How does a small protein grip a surface that mixes greasy side chains, charged groups and backbone in need of hydrogen-bond partners? It has to cover the first without leaving the others stranded away from water. The surface here belongs to a short chain dehydrogenase from Pseudomonas aeruginosa, and the binder has 76 residues. Every structure described, and every gain, loss or lack of change, is a computed estimate rather than a measurement.

The target sequence is: MDMIEADFGRLDCAFNNAGIEIEQDKLADGNEDVFDRIMDVNVKGVWQCMRFEIPLMLKSGGGAIVNTASIAALGAAPKMSIYAASKHAVLGLTRSAAVEYAKKGVRVNAVCPAVIDTDMFRRAAAIEPRKAEFAAALHPVGRIGKAEEIAAAVLYLCSEGAGFTTGIALPVDGGSTCI

The starting binder is: MPPTISLRELATRVAAGDVADLVAEDELVVVDEDSPDGEEFIARPVIRGELGPFYLRSERGRRYLLVVPAEAAEPR

Computed backbone of the complex, before any changes:
Amino acid sequence: MDMIEADFGRLDCAFNNAGIEIEQDKLADGNEDVFDRIMDVNVKGVWQCMRFEIPLMLKSGGGAIVNTASIAALGAAPKMSIYAASKHAVLGLTRSAAVEYAKKGVRVNAVCPAVIDTDMFRRAAAIEPRKAEFAAALHPVGRIGKAEEIAAAVLYLCSEGAGFTTGIALPVDGGSTCI
Amino acid sequence: MPPTISLRELATRVAAGDVADLVAEDELVVVDEDSPDGEEFIARPVIRGELGPFYLRSERGRRYLLVVPAEAAEPR
């Protein structure tokens, strides 16, 4: 960020896709190293991004930030309590920044994806095909999401058409969280 | 010749965490096909710590930053 800031000094849109998912333990069986790693990447990472992005957007007379949260930010995630806590924290950062900088023309929003079809998901599903069926069934639309569908939401939130949208947690989840 | 990618496709790759080949390039040309005249951006991908790599600059003055963690950009 320092070199990018020095080179250009302006910013209109930022998509902060910071996050890792390395947890598969009930809360009481958790690991302190996993806790520290998840919080460092998922929470501190987003905070660091916004800490550098916002001043650049203020120089531009405004801008839009989209942070990747998760449906785990909107509810419970069994065996992933640290991950869920980290994604709830991203919403805290998102909403606070949105309110603090709204009058300066900076909008700050989050997308909350459910299960998305990535190479990592496909590798896991190839080893254990029940994963693909289970994941699809979690979504009222009957399938997992596509990365293109997350990207479309992000580009909308950055666009002028989203000019009255700030501080939201937008589910892109095939209906998973509305039931 | 630097590779060319649409803005929609770049955002898709970032959302998927599937960027290792793009980060390896010295330069990218990114085209916003939805803009009038297909606005072009230049990026020189750089990963620094947990931040990077796609800072897009166009001659029209628009600036985008698309961030992945360093771990997500590494080959697996």
């Amino acid at each position: 960020m320092d070199m990018i800031e020095a080179d250009f000094g302006r910013l209109d849109c930022a998509f902060n896709n910071a996050g890792i998912e390395i947890e598969q333990d009930k809360l009481a069986d958790g690991n302190e190293d996993v806790f520290d790693r998840i919080m460092d990447v998922n929470v501190k990472g987003v905070w660091q991004c916004m800490r550098f992005e916002i001043p650049l957007m203020l120089k531009s007379g405004g801008g839009a930030i989209v942070n990747t949260a998760s449906i785990a930010a909107l509810g419970a995630a069994p065996k992933m309590s640290i991950y869920a806590a980290s994604k709830h924290a991203v919403l805290g950062l998102t909403r606070s920044a949105a309110v603090e900088y709204a009058k300066k023309g900076v909008r700050v929003n989050a997308v909350c994806p459910a299960v998305i079809d990535t190479d990592m998901f496909r590798r896991a599903a190839a080893i254990e095909p029940r994963k693909a069926e289970f994941a699809a069934a979690l979504h009222p639309v009957g399938r997992i999401g596509k990365a293109e569908e997350i990207a479309a939401a992000v580009l909308y939130l950055c666009s002028e058409g989203a000019g009255f949208t700030t501080g939201i947690a937008l589910p892109v989840d095939g209906g998973s969280t509305c039931i | 010749m630097p590779p060319t990618i649409s803005l929609r496709e770049l955002a898709t790759r970032v959302a998927a965490g599937d960027v290792a080949d793009l980060v390896a390039e010295d330069e990218l040309v990114v085209v916003d096909e939805d803009s009038p005249d297909g606005e072009e951006f230049i990026a020189r991908p750089v990963i620094r710590g947990e931040l990077g790599p796609f800072y897009l600059r166009s001659e029209r003055g628009r600036r985008y930053l698309l961030v992945v963690p360093a771990e997500a950009a590494e080959p697996r």

Each mutant is compared with the parent sequence, meaning the best design so far. All replacements are in the binder.

What happens on changing aspartate 18 to serine, arginine 57 to serine and tyrosine 64 to leucine? Asp18 sits in a loop near the target's like-charged Asp119, Arg57 has no steady contact, and Tyr64 rests on target Cys13. The mutant is a poorer predicted binder. Ser18 hydrogen-bonds to Asp119 and Leu64 still meets Cys13, but binder Leu66 leaves target Phe15. That lost packing may matter, though no single replacement can be blamed.

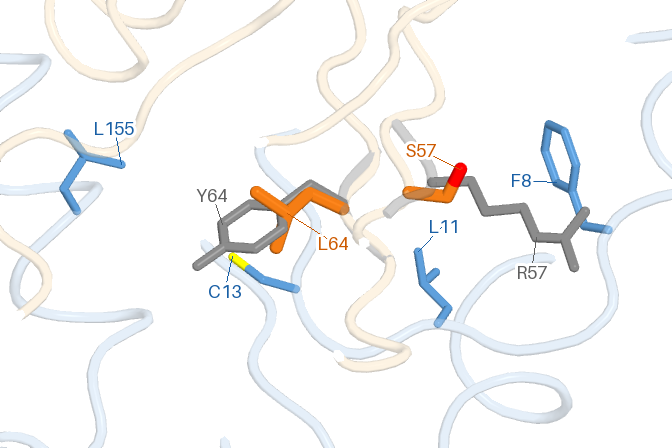
Tyrosine 64 to leucine and arginine 57 to serine near target Phe8, Leu11, Cys13 and Leu155, with old side chains gray, new ones orange and target residues blue. These views use one predicted model apiece and draw its polar contacts as dashes; the description keeps to bonds found in a majority of the models.

What about leucine 7 to phenylalanine, where helix 1 touches the target's Leu155? Computed binding goes down. The ring reaches the same partner and no new one, while binder Leu66 again loses target Phe15. The extra bulk may disturb nearby packing.

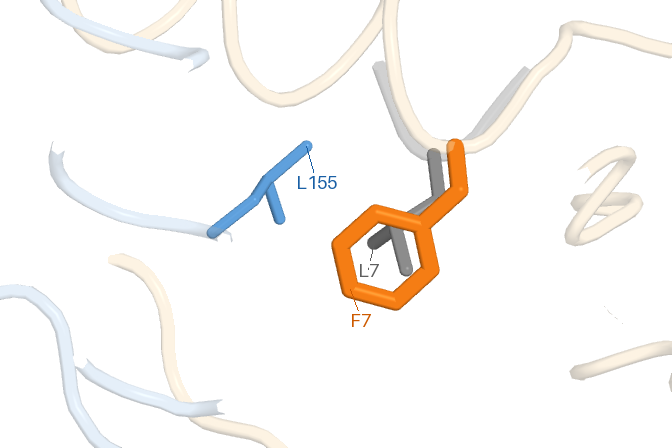
Leucine 7 to phenylalanine beside target Leu155.

How does tyrosine 55 to methionine fare? This strand 4 tyrosine lies against target Phe8 and Leu11 and hydrogen-bonds to the backbone of Arg10. The replacement is predicted to destabilize the complex greatly. Methionine keeps only Phe8, so thinner coverage of this loop is a likely cost in this parent.

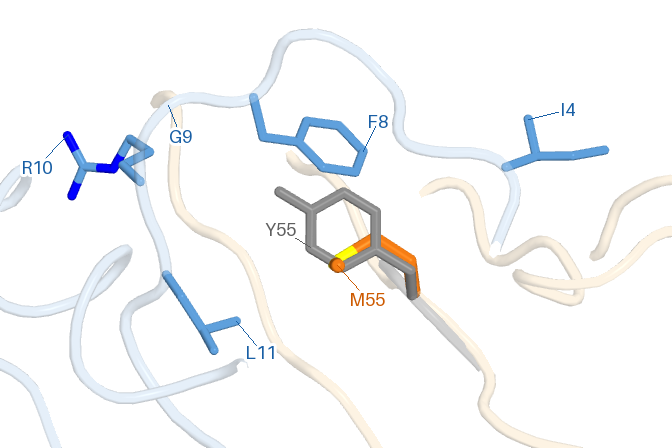
Tyrosine 55 to methionine with target Ile4, Phe8, Arg10 and Leu11.

What follows from arginine 48 to tyrosine, leucine 51 to isoleucine and leucine 66 to valine? These strand residues touch, respectively, the target's Ile4, its Cys49 and Phe52, and its Phe15. The set is predicted to weaken binding. Tyr48 keeps Ile4, but Ile51 loses Cys49 and Val66 only grazes Phe15. Shorter hydrophobic reach may outweigh a new contact between binder Val14 and target Asn17.

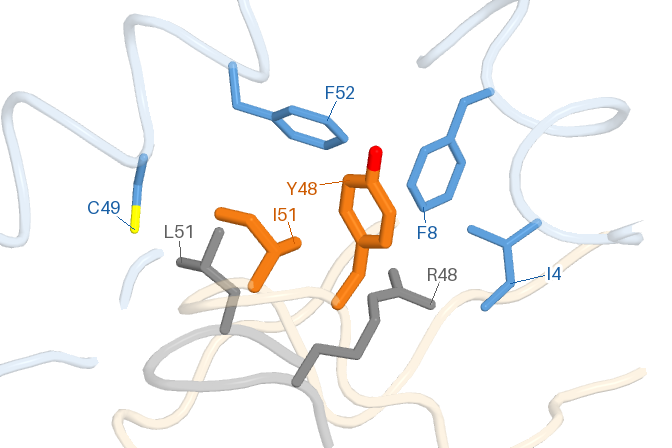
Arginine 48 to tyrosine and leucine 51 to isoleucine near target Ile4, Phe8, Cys49 and Phe52, with the old binder laid onto the new pose.

What does arginine 63 to leucine do? Arg63, in strand 5, leans on target Arg10 and Leu11 and pairs its backbone with Asp12 and Cys13. The replacement is predicted to be damaging. Leucine preserves all of this and adds Phe8, although binder Arg48 loses target Ile4. The local contacts do not explain the decline.

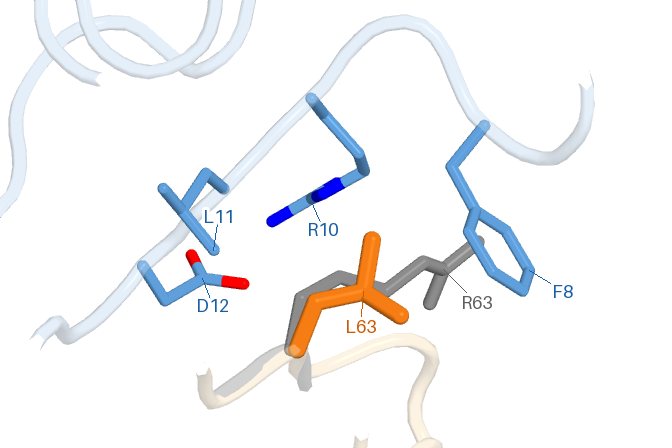
Arginine 63 to leucine with target Phe8, Arg10, Leu11 and Asp12.

And alanine 16 to aspartate, arginine 48 to proline and valine 67 to alanine? Ala16 brushes target Thr118 and Ala147, Arg48 touches Ile4, and Val67 covers Cys49 while bonding to the backbone of Phe15 and Asn17. Computed binding goes down sharply. The pose shifts and Asp16 gains a salt bridge to target Arg122, but Pro48 has no steady contact and Ala67 keeps only its bonding to Phe15. Other strand 5 packing is lost too, and one new charge pair probably cannot make up for a loosened strand.

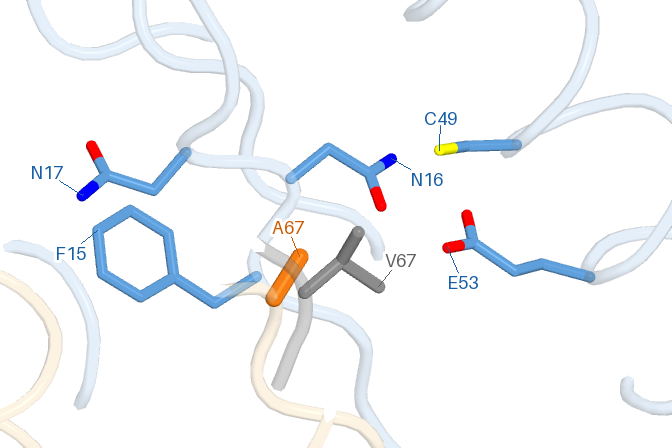
Valine 67 to alanine near target Phe15, Asn17 and Cys49.

What comes of glycine 17 to threonine, leucine 65 to isoleucine and valine 67 to phenylalanine? Gly17 skims target Asn17, while Leu65 and Val67 pair with the target backbone from Cys13 to Asn17 and pack on residues including Leu11 and Cys49. The combination is predicted to be tolerated, with no clear gain. The pose shifts: Ile65 and Phe67 touch Cys13 and Phe15 without the old backbone bonds, and binder Tyr64 takes over pairing with target Asp12. This alternative fit may offset the losses.

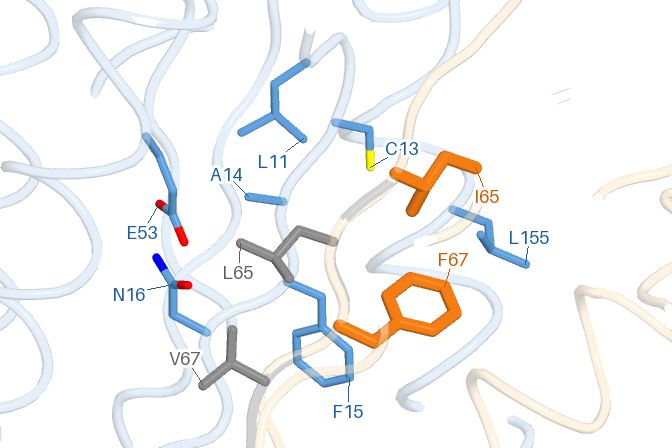
Leucine 65 to isoleucine and valine 67 to phenylalanine near target Leu11, Cys13, Phe15 and Glu53.

What about proline 53 to leucine, at a strand 4 position with no steady target contact? This mutant is a far better predicted binder and becomes the parent sequence. Leu53 only grazes target Ile4, which binder Arg48 ceases to pack against, so the contacts do not account for the gain. Leucine restores the backbone NH that proline lacks and may let the binder's sheet form more regularly.

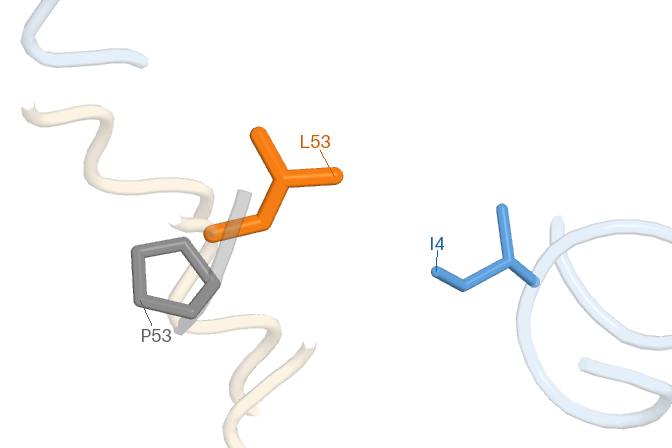
Proline 53 to leucine near target Ile4.

How does aspartate 18 to serine behave alone, given that Asp18 lies near the target's negative Asp119? Computed binding is essentially unchanged. Ser18 makes only glancing contact with Asp119. The repulsion is probably mild, perhaps because water screens it.

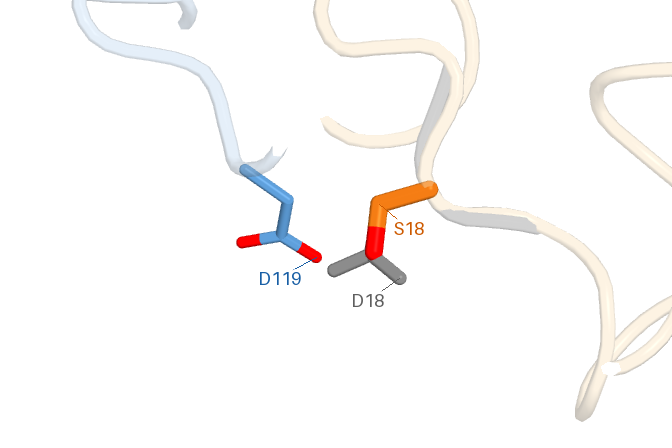
Aspartate 18 to serine beside target Asp119.

What is the effect of alanine 11 to methionine, where helix 1 meets target Ala151 and Leu155? It is predicted to be tolerated but brings no advantage. Methionine also reaches Phe15 and Val154, while binder Leu66 loses target Phe15 and Pro69 loses Gly19. Packing seems to be traded from strand to helix.

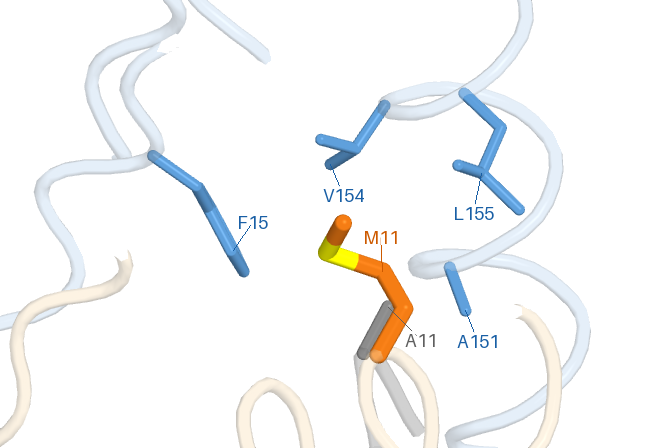
Alanine 11 to methionine with target Phe15, Ala151, Val154 and Leu155.

What results from tyrosine 55 to leucine, leucine 65 to valine and leucine 66 to phenylalanine? In this parent, Tyr55 touches target Phe8, Leu65 meets Phe52 and Glu53 while pairing with Cys13 and Phe15, and Leu66 lies on Phe15. The trio is predicted to strengthen binding, and all three carry forward into a new parent sequence. Leu55 covers Ile4 as well as Phe8, Val65 keeps its backbone bonds and packs on Phe8 and Leu11, and Phe66 stays on Phe15. A snugger hydrophobic cluster around target Phe8 is a plausible reason, although the credit cannot be divided.

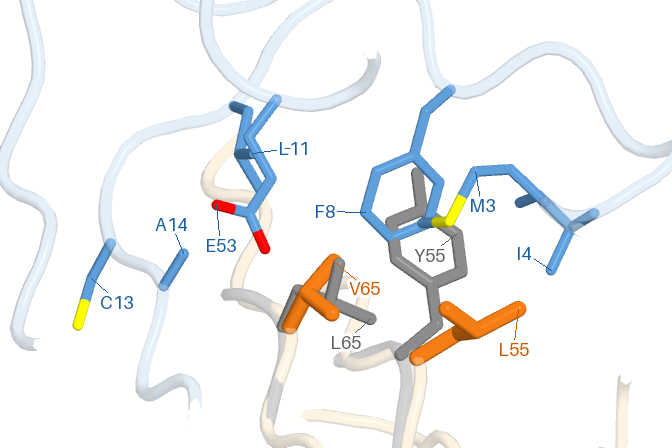
Leucine 65 to valine and tyrosine 55 to leucine near target Ile4, Phe8, Leu11 and Glu53.

What of arginine 63 to valine, tyrosine 64 to leucine and proline 69 to aspartate? Arg63 now also packs on and hydrogen-bonds to target Phe8, Tyr64 covers Asp12 and Cys13, and Pro69 lies along Ala18 to Ile20. The set is predicted to destabilize the complex. Val63 loses Phe8, Leu64 loses Asp12, and Asp69 gives up Ile20 while bonding to the Gly19 backbone. Binder Val65 also leaves target Phe8 and Glu71 loses its salt bridge to target Arg37, so the cost is probably spread along the strand.

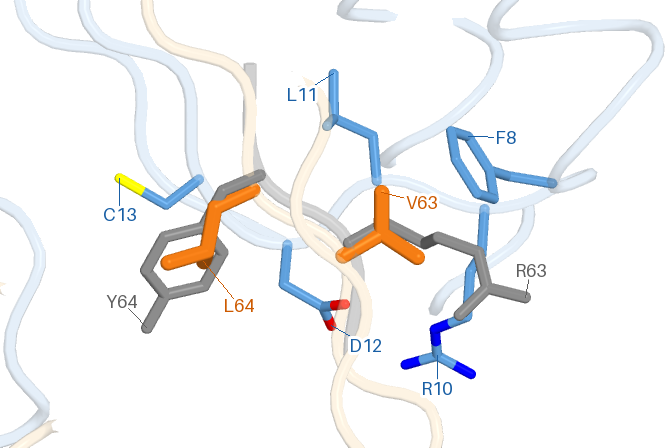
Arginine 63 to valine and tyrosine 64 to leucine with target Phe8, Arg10, Asp12 and Cys13.

How does arginine 63 to proline fare, where the binder pairs with the backbone of target Asp12 and Cys13? Computed binding goes down steeply. Proline still packs on Phe8, Arg10 and Leu11, but the bonds to Cys13 and Phe8 vanish and less bonding to Asp12 remains. Its ring cannot donate a backbone hydrogen bond, which likely frays the pairing despite a new salt bridge from binder Arg62 to target Asp12.

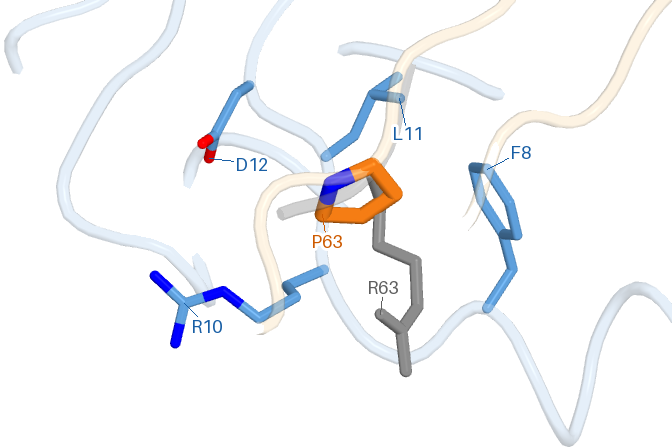
Arginine 63 to proline with target Phe8, Arg10, Leu11 and Asp12.

And alanine 11 to proline, against target Ala151 and Leu155? This is predicted to weaken binding. Proline keeps both partners and adds Phe15, but binder Leu7 leaves target Leu155 and Pro69 leaves Ala18 and Gly19. A proline within helix 1 may distort it enough to unseat other contacts.

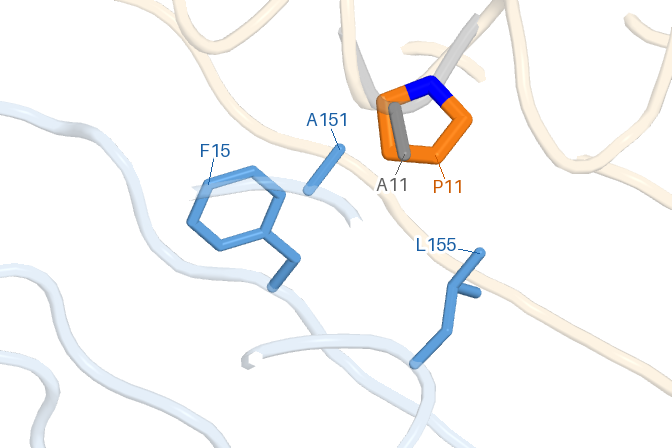
Alanine 11 to proline with target Phe15, Ala151 and Leu155.

What happens with leucine 55 to tyrosine, arginine 57 to histidine and arginine 62 to phenylalanine? Leu55 covers target Ile4 and Phe8, Arg57 now lies on Phe8 and bonds to the Asp7 backbone, and Arg62 touches Asp12. The mutant is a poorer predicted binder. Tyr55 keeps only Ile4, His57 has no steady contact, and Phe62 merely skims Arg10 to Asp12. Uncovering Phe8 and removing a positive charge beside Asp12 may both contribute.

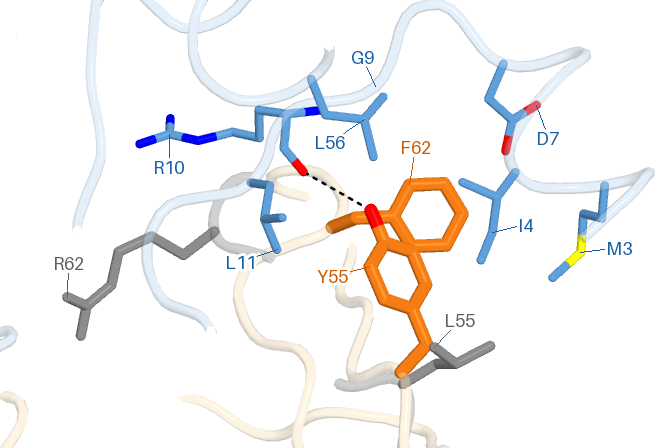
Leucine 55 to tyrosine and arginine 62 to phenylalanine near target Ile4, Asp7, Arg10 and Leu11.

What does arginine 63 to methionine do, given Arg63's packing on target Phe8, Arg10 and Leu11 and its backbone pairing? Computed binding holds about level. Methionine keeps both, though the hydrogen bond to Phe8 goes and binder Arg57 leaves that ring. Together with the leucine, valine and proline mutants, this suggests that an intact backbone and a long, flexible side chain matter more here than charge.

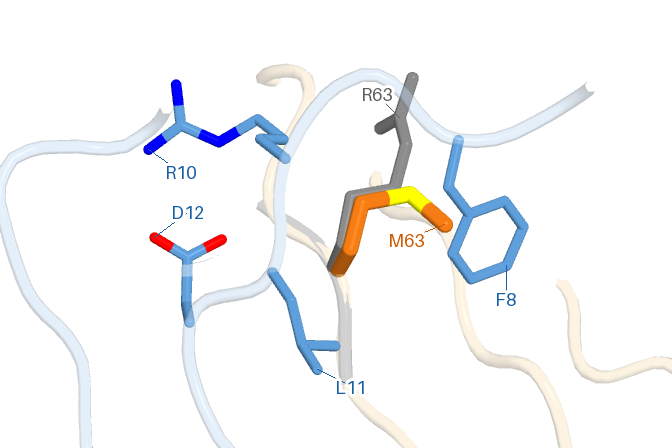
Arginine 63 to methionine with target Phe8, Arg10, Leu11 and Asp12.

What follows from alanine 11 to tyrosine, valine 14 to tyrosine and arginine 48 to valine? Ala11 meets target Ala151 and Leu155, Val14 rests on Phe15 and bonds through its backbone to Asn17, and Arg48 brushes Asp2 to Glu5. The set is predicted to be severely damaging. Tyr11 adds Phe15 and Val154, Tyr14 keeps the old contacts and Val48 touches Met1, but binder Leu7 loses target Leu155. Two rigid rings may crowd the helix face, though the contacts alone do not explain so large a drop.

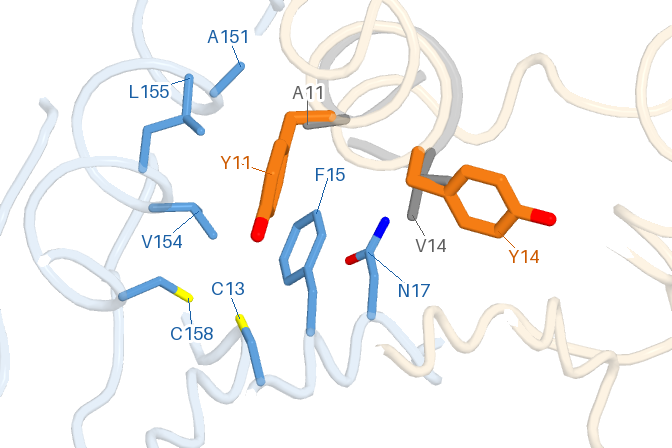
Alanine 11 to tyrosine and valine 14 to tyrosine near target Phe15, Asn17, Ala151, Val154 and Leu155.

What about leucine 56 to glutamine, arginine 57 to glutamate and valine 68 to isoleucine? Leu56 grazes target Phe8, Arg57 packs on it and bonds to the Asp7 backbone, and Val68 brushes Asn17 and Ala18. Binding is predicted to weaken greatly. All three new residues make only faint contact, and binder Gly61, Arg63 and Tyr64 lose interactions with target Arg10, Leu11 and Asp12. Glutamate cannot donate arginine's hydrogen bond and may be repelled by Asp7, but its share of the loss is unknown.

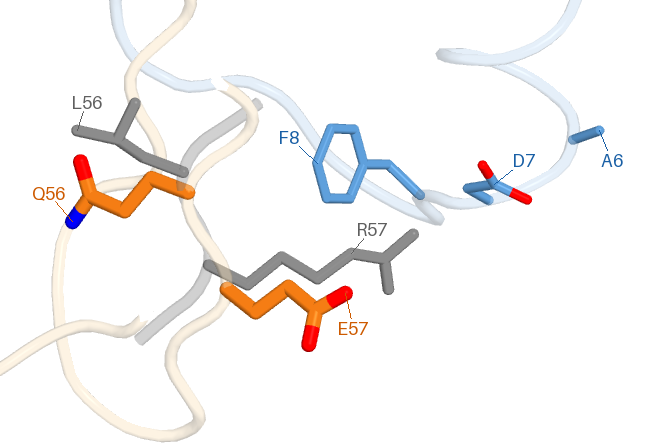
Arginine 57 to glutamate and leucine 56 to glutamine near target Ala6, Asp7 and Phe8.

The best design overall combines proline 53 to leucine, tyrosine 55 to leucine, leucine 65 to valine and leucine 66 to phenylalanine. It is a far better predicted binder than the start, with a confidently modelled interface.

Its sequence is: MPPTISLRELATRVAAGDVADLVAEDELVVVDEDSPDGEEFIARPVIRGELGLFLLRSERGRRYVFVVPAEAAEPR

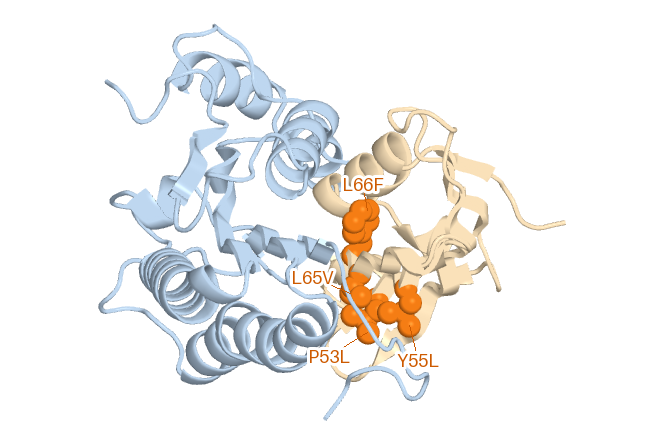
The final complex, with the target pale blue, the binder pale orange and side chains that differ from the start as orange spheres.

So what does this target want? The predictions favor a binder strand that pairs, through positions 63, 65 and 67, with the target backbone from Asp12 to Asn17. They favor a long, flexible arginine or methionine at 63, and leucine over proline at 53. Leu55, Val65 and Phe66 are favored as a set, covering the target's Ile4, Phe8, Leu11 and Phe15, while Val67 meets its Cys49. Binder Arg57, Arg62 and Tyr64 are best retained along the target loop from Asp7 to Asp12.

On helix 1, the predictions favor leucine at 7 and alanine or methionine at 11, against the target's Ala151 and Leu155. They disfavor added aromatic bulk on that face, proline at 11 or 63, and combinations that shorten the strands' hydrophobic reach. Removing the like charge near target Asp119 brings no predicted benefit, and extra contacts at one position are no guarantee of better computed binding, especially when others are lost.